The site on this M24 family metallopeptidase from Lactobacillus posed a problem of covering hydrocarbon. Its strands present valine, leucine, isoleucine and phenylalanine side chains, bordered by charged groups and polar loops. A binder had to shield the nonpolar surface from water while accommodating those polar neighbours.

Target sequence: MSFPLIVQAGESAARVSGLPSQKGVQAGDMVIFDLGIMKDGYASDVSRTVALGEISPAKWEIYETVWLAQETAARAARPGMTAGELDQVARGVIEEAGYGQYFTHRLGHGIGMQVHEPVNLEPGSKQKLEAGMCFSIEPGIYLPGVGGVRIEDCGWLGEDGFHPFTKTRKDLLLL

The starting binder, a 64-residue minibinder with two helices: DLEEEIQAANRTIDTAFKRFKQAILIGYSDYSDEEKQKVLKKADEFKEIIIKEGAWLIEAAFSQ

Predicted complex (target, then binder):
Amino acid sequence: MSFPLIVQAGESAARVSGLPSQKGVQAGDMVIFDLGIMKDGYASDVSRTVALGEISPAKWEIYETVWLAQETAARAARPGMTAGELDQVARGVIEEAGYGQYFTHRLGHGIGMQVHEPVNLEPGSKQKLEAGMCFSIEPGIYLPGVGGVRIEDCGWLGEDGFHPFTKTRKDLLLL
Amino acid sequence: DLEEEIQAANRTIDTAFKRFKQAILIGYSDYSDEEKQKVLKKADEFKEIIIKEGAWLIEAAFSQ
């Protein structure tokens, strides 16, 4: 059984989500690392999911679905889209794979030194995306009895699209 | 300053990975010492990836 594991760093705290203390992390588990940074009102994060050894086909399927959703949304992001349209790009990938009910949160959120309401990449939002906005793109699937996956980049939106600050590999790393 | 923030992030990451490695040792209790050390080494390699991500996020924050 997999449990999410969250890490925040810097002036931000890294959090390690609890695993069953009697069982620890098992071979075949997926583990989510979510590293958040807080500095003088600036907030940002990155998530990566890894596996302990070889994993089941079901775990591979949810990992690959989240990975595809994240990449698809990152490639689609453009000024002029609404935040809800971008959310739907990733959510649609997950829904088409049959996991829509297990993507239980918004796609992403604004990052940086915002003095008013930050962008919120969530279903139905009419807020227009503009060049210069910074936000996260972090789809996830949390399937009880199987595992959880989240893959997140933070970046800035240029006229030519989304430019991630976070550039490490997003293919599944087996420990 | 930038370096101080990176070092603070690295200490937080260090703590999180100590907990993660302890959880690995619990879950791998029936594995050989060799197998345990292999997975712990790979965890340390992944920790270095997370350290890079943290540094990049902090550098981005200082550019704002």
């Amino acid at each position: 059984m997999s449990f999410p594991l969250i890490v925040q760093a810097g002036e931000s705290a890294a959090r390690v989500s609890g695993l069953p203390s009697q069982k620890g992390v098992q071979a075949g588990d997926m583990v989510i690392f979510d590293l958040g940074i807080m500095k003088d009102g600036y907030a940002s994060d990155v998530s990566r999911t890894v596996a302990l050894g070889e994993i089941s086909p079901a775990k591979w399927e949810i990992y690959e679905t989240v990975w595809l959703a994240q990449e698809t949304a990152a490639r689609a992001a453009r000024p002029g889209m609404t935040a809800g349209e971008l959310d739907q790009v990733a959510r649609g990938v997950i829904e088409e794979a049959g996991y829509g009910q297990y993507f239980t949160h918004r796609l992403g959120h604004g990052i940086g030194m915002q003095v008013h309401e930050p962008v919120n990449l969530e279903p139905g939002s009419k807020q227009k995306l503009e060049a210069g906005m910074c936000f996260s793109i972090e789809p996830g699937i949390y399937l009880p009895g199987v595992g959880g996956v989240r893959i997140e980049d933070c970046g800035w939106l240029g006229e030519d699209g989304f430019h991630p600050f976070t550039k490490t590999r997003k293919d599944l790393l087996l420990l | 300053d930038l370096e101080e923030e990176i070092q603070a992030a690295n200490r937080t990451i260090d703590t999180a990975f100590k907990r993660f490695k302890q959880a690995i040792l619990i879950g791998y209790s029936d594995y050989s010492d060799e197998e345990k050390q292999k997975v712990l080494k790979k965890a340390d390699e992944f920790k270095e990836i997370i350290i890079k991500e943290g540094a990049w996020l902090i550098e981005a924050a200082f550019s704002q």

All structures and effects on binding described here were computed, not measured. Each step made substitutions in the baseline, the best binder up to that point, and was compared with it.

## Step 1: positions 17 and 28

Changing phenylalanine 17 to tryptophan and tyrosine 28 to glutamate, both in the first helix, sharply decreased predicted affinity. Trp17 kept the contact with target Phe33. Tyr28 had covered target Ala27 and Leu52, whereas Glu28 only grazed Gln26 and Ala27. Replacing a ring with a charge beside leucine may have been costly, but the two substitutions could not be separated.

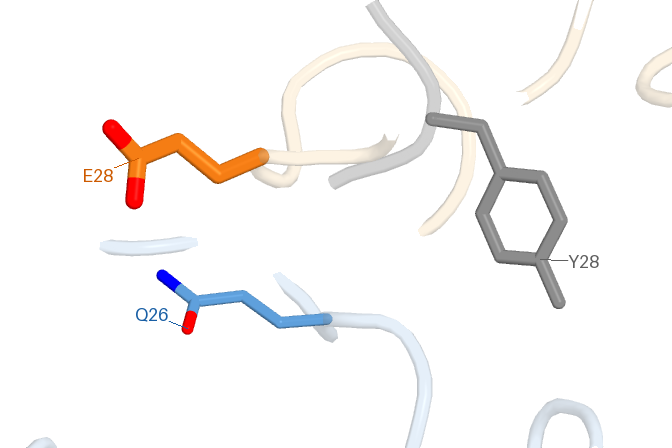
Tyrosine 28 to glutamate near target Gln26, with the old binder laid onto the new pose; in close-ups the old side chain is gray, the new one orange and target residues blue. Throughout, dashed lines are the polar contacts of just the one model drawn; the text goes by what most predictions agree on, which may be fewer bonds.

## Step 2: position 13

Isoleucine 13 to methionine ranked far worse. Both side chains reached target Leu35 from the first helix, but the binder settled differently, and its Ile49 and Glu53 lost contacts with the target loop bearing Thr166 and Thr168. The branched, less flexible isoleucine may have helped set the helix's position.

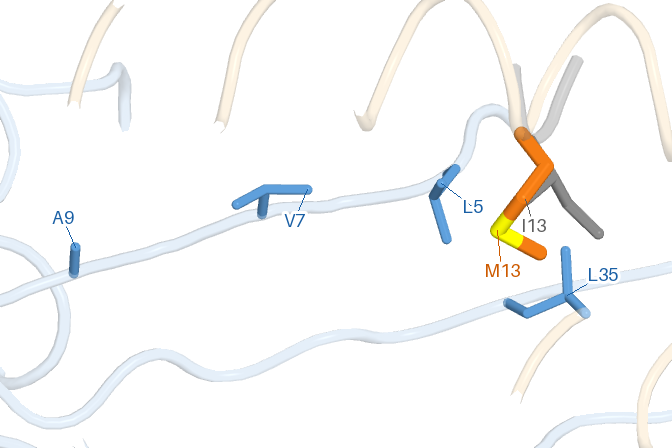
Isoleucine 13 to methionine, with target Leu5, Val7, Ala9 and Leu35.

## Step 3: position 20

With phenylalanine 20 changed to tyrosine, the design was predicted to bind far worse. Phe20, in the first helix, had sat among target Val25, Val31, Phe33, Leu52 and Leu175. Tyr20 kept all but Leu52. Its hydroxyl probably suited these nonpolar surroundings poorly, and new binder contacts with target Phe3 did not compensate.

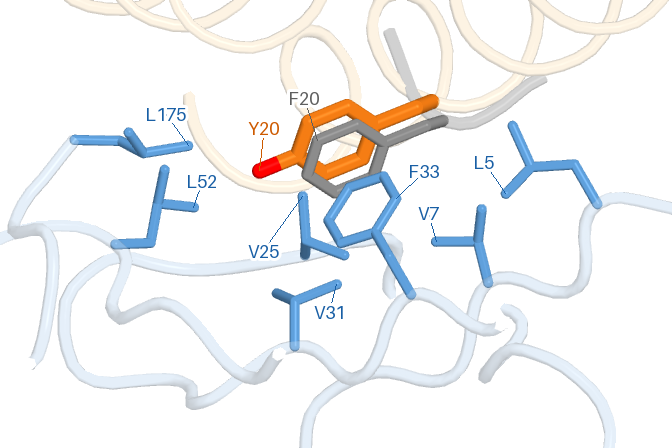
Phenylalanine 20 to tyrosine among target Val25, Val31, Phe33, Leu52 and Leu175.

## Step 4: position 27

Glycine 27 to glutamine lowered predicted affinity. Gly27, late in the first helix, had made a backbone hydrogen bond with target Lys23. Gln27 instead lay against target Val25 and Gln26, and the backbone bond from binder Ala23 to Val25 also disappeared. Glycine's lack of a side chain likely let the backbones approach closely.

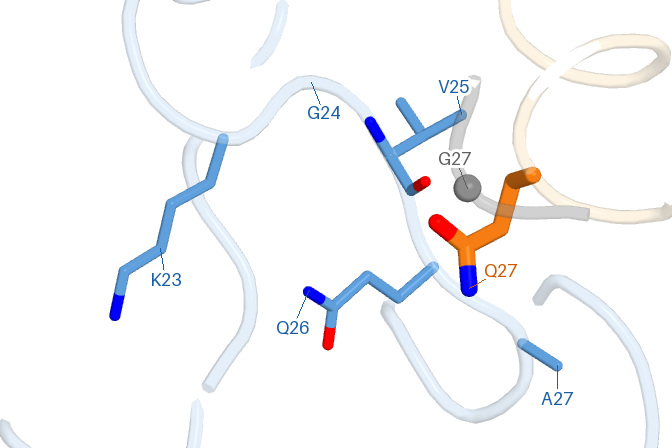
Glycine 27 to glutamine beside target Lys23 through Ala27.

## Step 5: position 57

Leucine 57 to phenylalanine, in the second helix, ranked worse. Leu57 had fitted against target Ile37, Asp45, Val46 and Thr166. The ring added Ser44, Cys154 and Phe165 but gave up Val46, suggesting that shape mattered more here than reach.

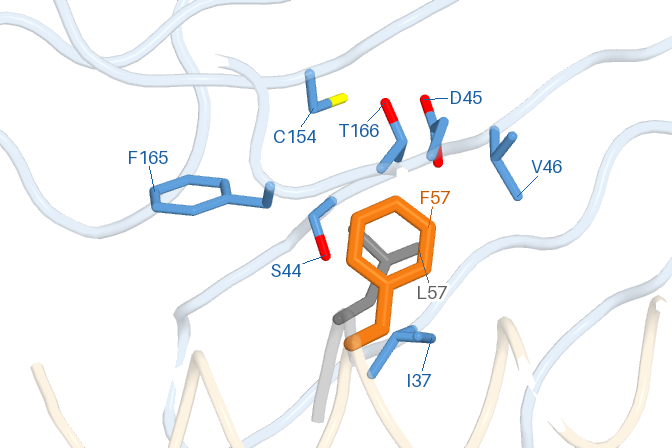
Leucine 57 to phenylalanine, with target Ile37, Ser44, Asp45, Val46, Cys154, Phe165 and Thr166.

## Step 6: position 26

Predicted affinity was essentially unchanged by isoleucine 26 to valine. The shorter first-helix side chain still met target Gly24 but no longer Lys23, a contact that apparently contributed little. The baseline kept isoleucine.

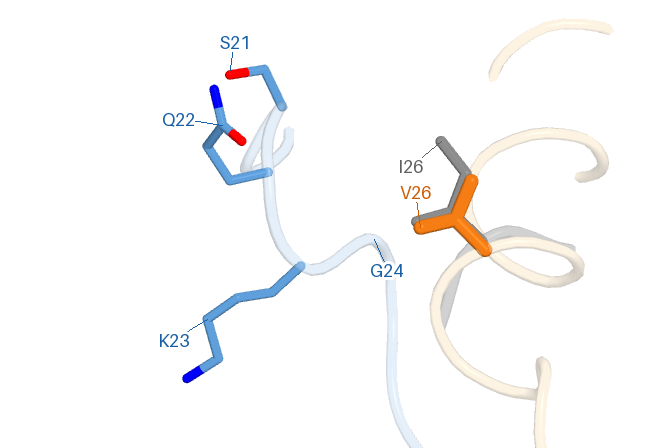
Isoleucine 26 to valine beside target Ser21 through Gly24.

## Step 7: position 39

Valine 39 to leucine, in the second helix, ranked about the same and was not kept. Either aliphatic side chain met target Leu175. Elsewhere the binder lost its hold on target Leu52 but gained a Val25 contact and a hydrogen bond to the Ala27 backbone, perhaps an even trade.

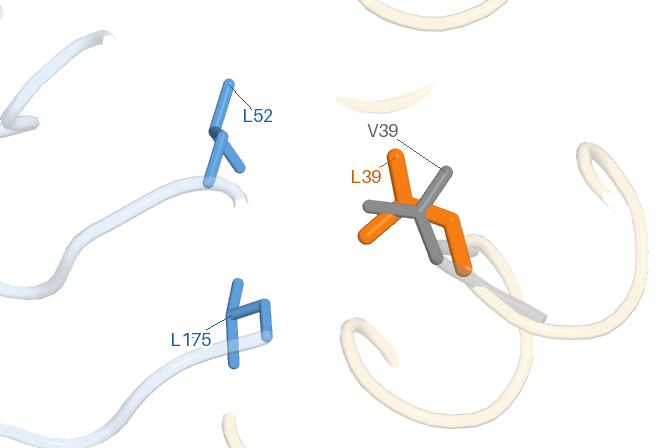
Valine 39 to leucine, with target Leu52 and Leu175.

## Step 8: position 61

Alanine 61 to methionine made little difference to predicted affinity. Near the end of the second helix, Ala61 had touched target Tyr42, while Met61 reached Ile37, Lys39 and Ser44 instead. Losses elsewhere, including binder Leu57 against target Val46, may have offset this. Alanine stayed.

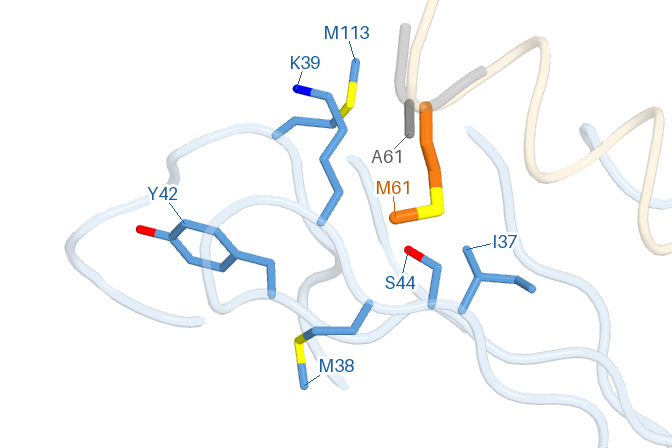
Alanine 61 to methionine, with target Ile37, Lys39, Tyr42 and Ser44.

## Step 9: positions 8 and 57

Alanine 8 to valine with leucine 57 to tyrosine was predicted to bind worse. Neither residue at position 8, in the first helix, engaged the target consistently. Tyr57 exchanged target Asp45 for Phe165 while retaining Val46, so losing Val46 could not explain both aromatic results. Ring bulk was a plausible common cause, though Val8 may have contributed.

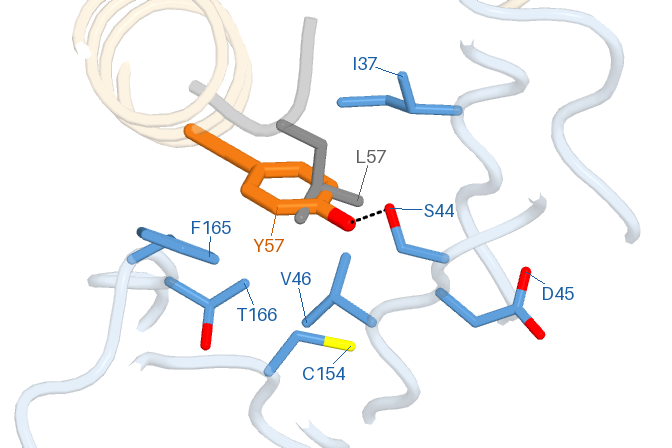
Leucine 57 to tyrosine, with target Ile37, Asp45, Val46, Phe165 and Thr166.

## Step 10: position 57

Predicted affinity fell steeply with leucine 57 to asparagine. Asn57 left leucine's place against target Ile37 and Val46, only brushing Phe165 and Lys167, and the whole binder moved. Asparagine is branched like leucine, but its polar amide presumably could not replace the hydrophobic contact.

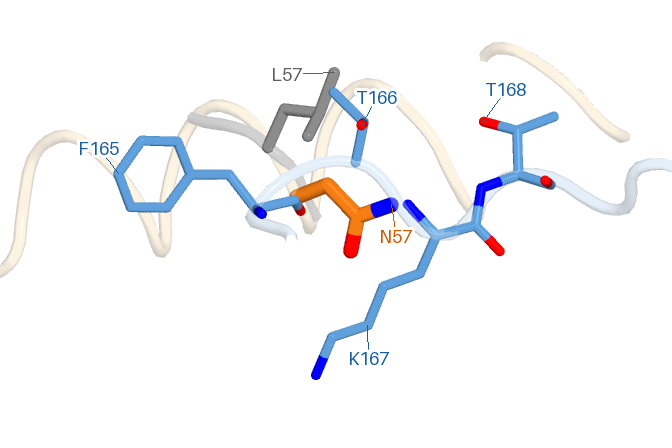
Leucine 57 to asparagine near target Phe165 through Thr168, with the old binder laid onto the new pose.

## Step 11: position 19

Arginine 19 to tyrosine ranked better and became the baseline. Arg19, in the first helix, had only skimmed target Val16, and Tyr19 had no lasting partner, so its own contacts did not explain the gain. The effect may have been indirect: binder Ala9 and Thr12 now met target Phe3, and binder Ile24 met Val25.

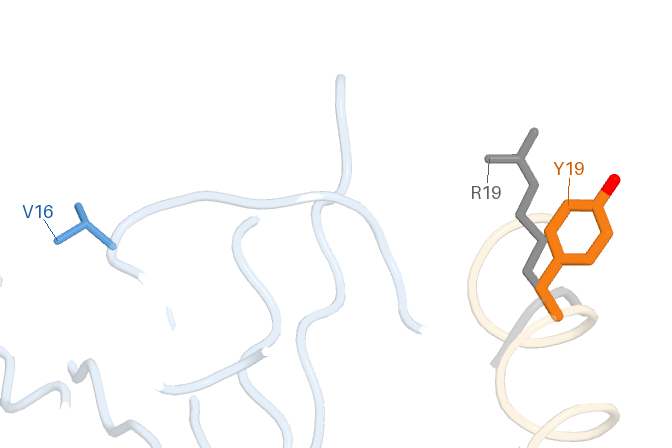
Arginine 19 to tyrosine, with target Val16.

## Step 12: positions 8 and 20

Pairing alanine 8 to methionine with phenylalanine 20 to alanine caused a large decrease in predicted affinity. Position 8 lost a faint contact with target Phe3. Ala20 gave up all of the ring's contacts, with target Val25, Val31, Phe33 and Leu175. Vacating that hydrophobic cluster seemed the likelier cause, although it was not tested alone.

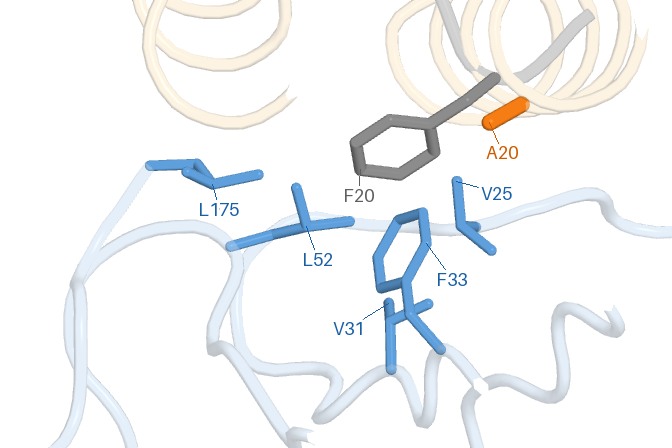
Phenylalanine 20 to alanine among target Val25, Val31, Phe33, Leu52 and Leu175.

## Step 13: position 56

The design ranked worse with tryptophan 56 changed to tyrosine. From the second helix, Trp56 had rested along target Thr166, Lys167 and Thr168. Tyr56 made no persistent contact, and the salt bridge from binder Glu53 to target Arg48 also broke. The smaller ring probably could not span this loop.

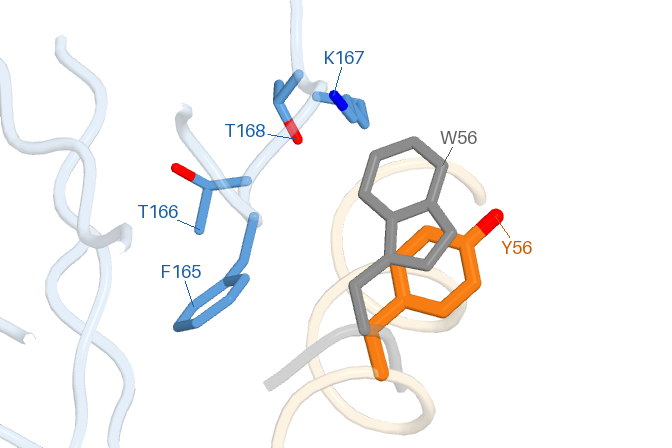
Tryptophan 56 to tyrosine beside target Phe165 through Thr168.

## Step 14: position 16

Alanine 16 to threonine increased predicted affinity and was carried forward with Tyr19. Both residues touched target Leu5 from the first helix. Threonine's branched side chain may have filled that space more snugly, but no new contact appeared to account for the gain.

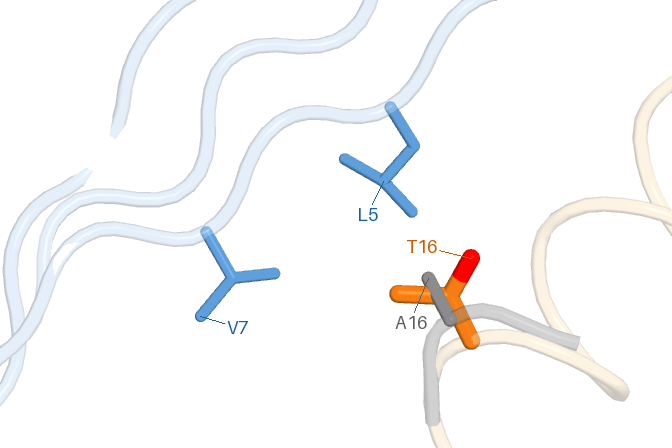
Alanine 16 to threonine, with target Leu5 and Val7.

## Step 15: position 56

Tryptophan 56 to phenylalanine was predicted to bind worse. Phe56 lost target Thr166, Lys167 and Thr168 and only grazed Phe165. Since tyrosine had also let go of this loop, the missing breadth of the indole was a likelier explanation than tyrosine's hydroxyl.

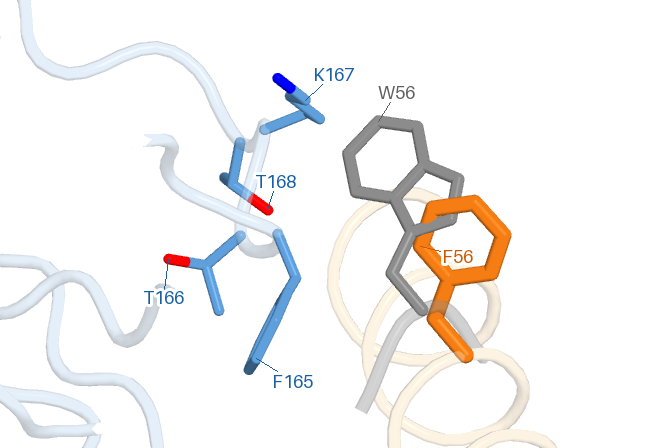
Tryptophan 56 to phenylalanine beside target Phe165 through Thr168.

## Step 16: position 20

Phenylalanine 20 to leucine decreased predicted affinity. In this baseline the ring met target Val31, Phe33 and Leu175, of which leucine retained only Phe33. Together with the tyrosine and alanine variants, this suggested that the cluster needed a side chain both large and wholly nonpolar.

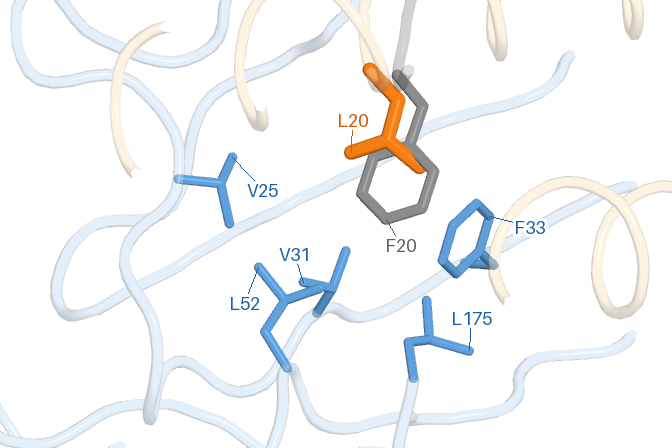
Phenylalanine 20 to leucine among target Val25, Val31, Phe33, Leu52 and Leu175.

## Step 17: positions 23 and 53

Alanine 23 to serine with glutamate 53 to alanine ranked better, and both were kept. In the first helix, Ser23 preserved the backbone hydrogen bond with target Val25 and added a side-chain bond to that residue's backbone. In the second, Ala53 made only glancing contacts, giving up glutamate's salt bridge to target Arg48 and hydrogen bonds to Lys167 and Thr168. Those bonds may scarcely have repaid the cost of stripping water from a charge, but neither substitution could be credited alone.

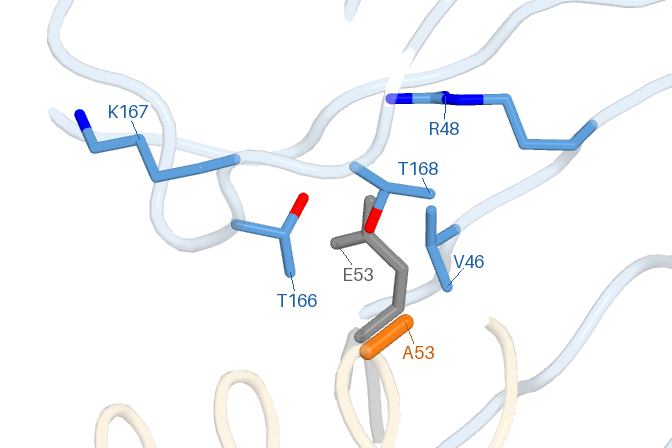
Glutamate 53 to alanine, with target Val46, Arg48, Thr166, Lys167 and Thr168.

## The resulting design

The best design carried Thr16, Tyr19, Ser23 and Ala53. It ranked far better than the start, and its interface was predicted with confidence.

Its sequence: DLEEEIQAANRTIDTTFKYFKQSILIGYSDYSDEEKQKVLKKADEFKEIIIKAGAWLIEAAFSQ

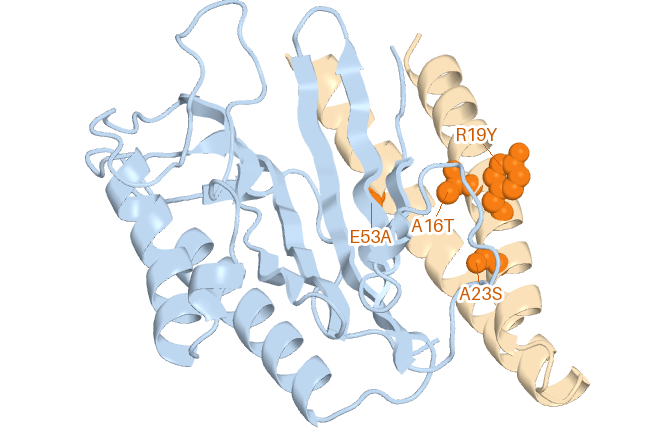
The final complex, with the target pale blue, the binder pale orange and side chains that differ from the start as orange spheres.

## What this target wants

The predictions favored precisely sized hydrophobic side chains on both binder helices: phenylalanine at 20 in the cluster around target Val31 and Phe33, leucine at 57 against target Ile37 and Val46, tryptophan at 56 along target Thr166 and Lys167, and isoleucine rather than methionine at 13. Binder Phe46, against target Phe33, Val50 and Leu173, also formed part of the interface but was never varied.

Beside the target's Lys23 to Val25 loop, they favored glycine at binder position 27, probably for close backbone approach. Threonine at 16 and tyrosine at 19 helped for less clear reasons. Ser23 and Ala53 were supported only as a pair, in whose presence the salt bridge to target Arg48 was dispensable. Positions 26, 39 and 61 tolerated the nonpolar alternatives tried.

The predictions argued against a hydroxyl or a smaller side chain at binder position 20, an aromatic ring or polar amide at 57, a smaller ring at 56, and combining Trp17 with Glu28.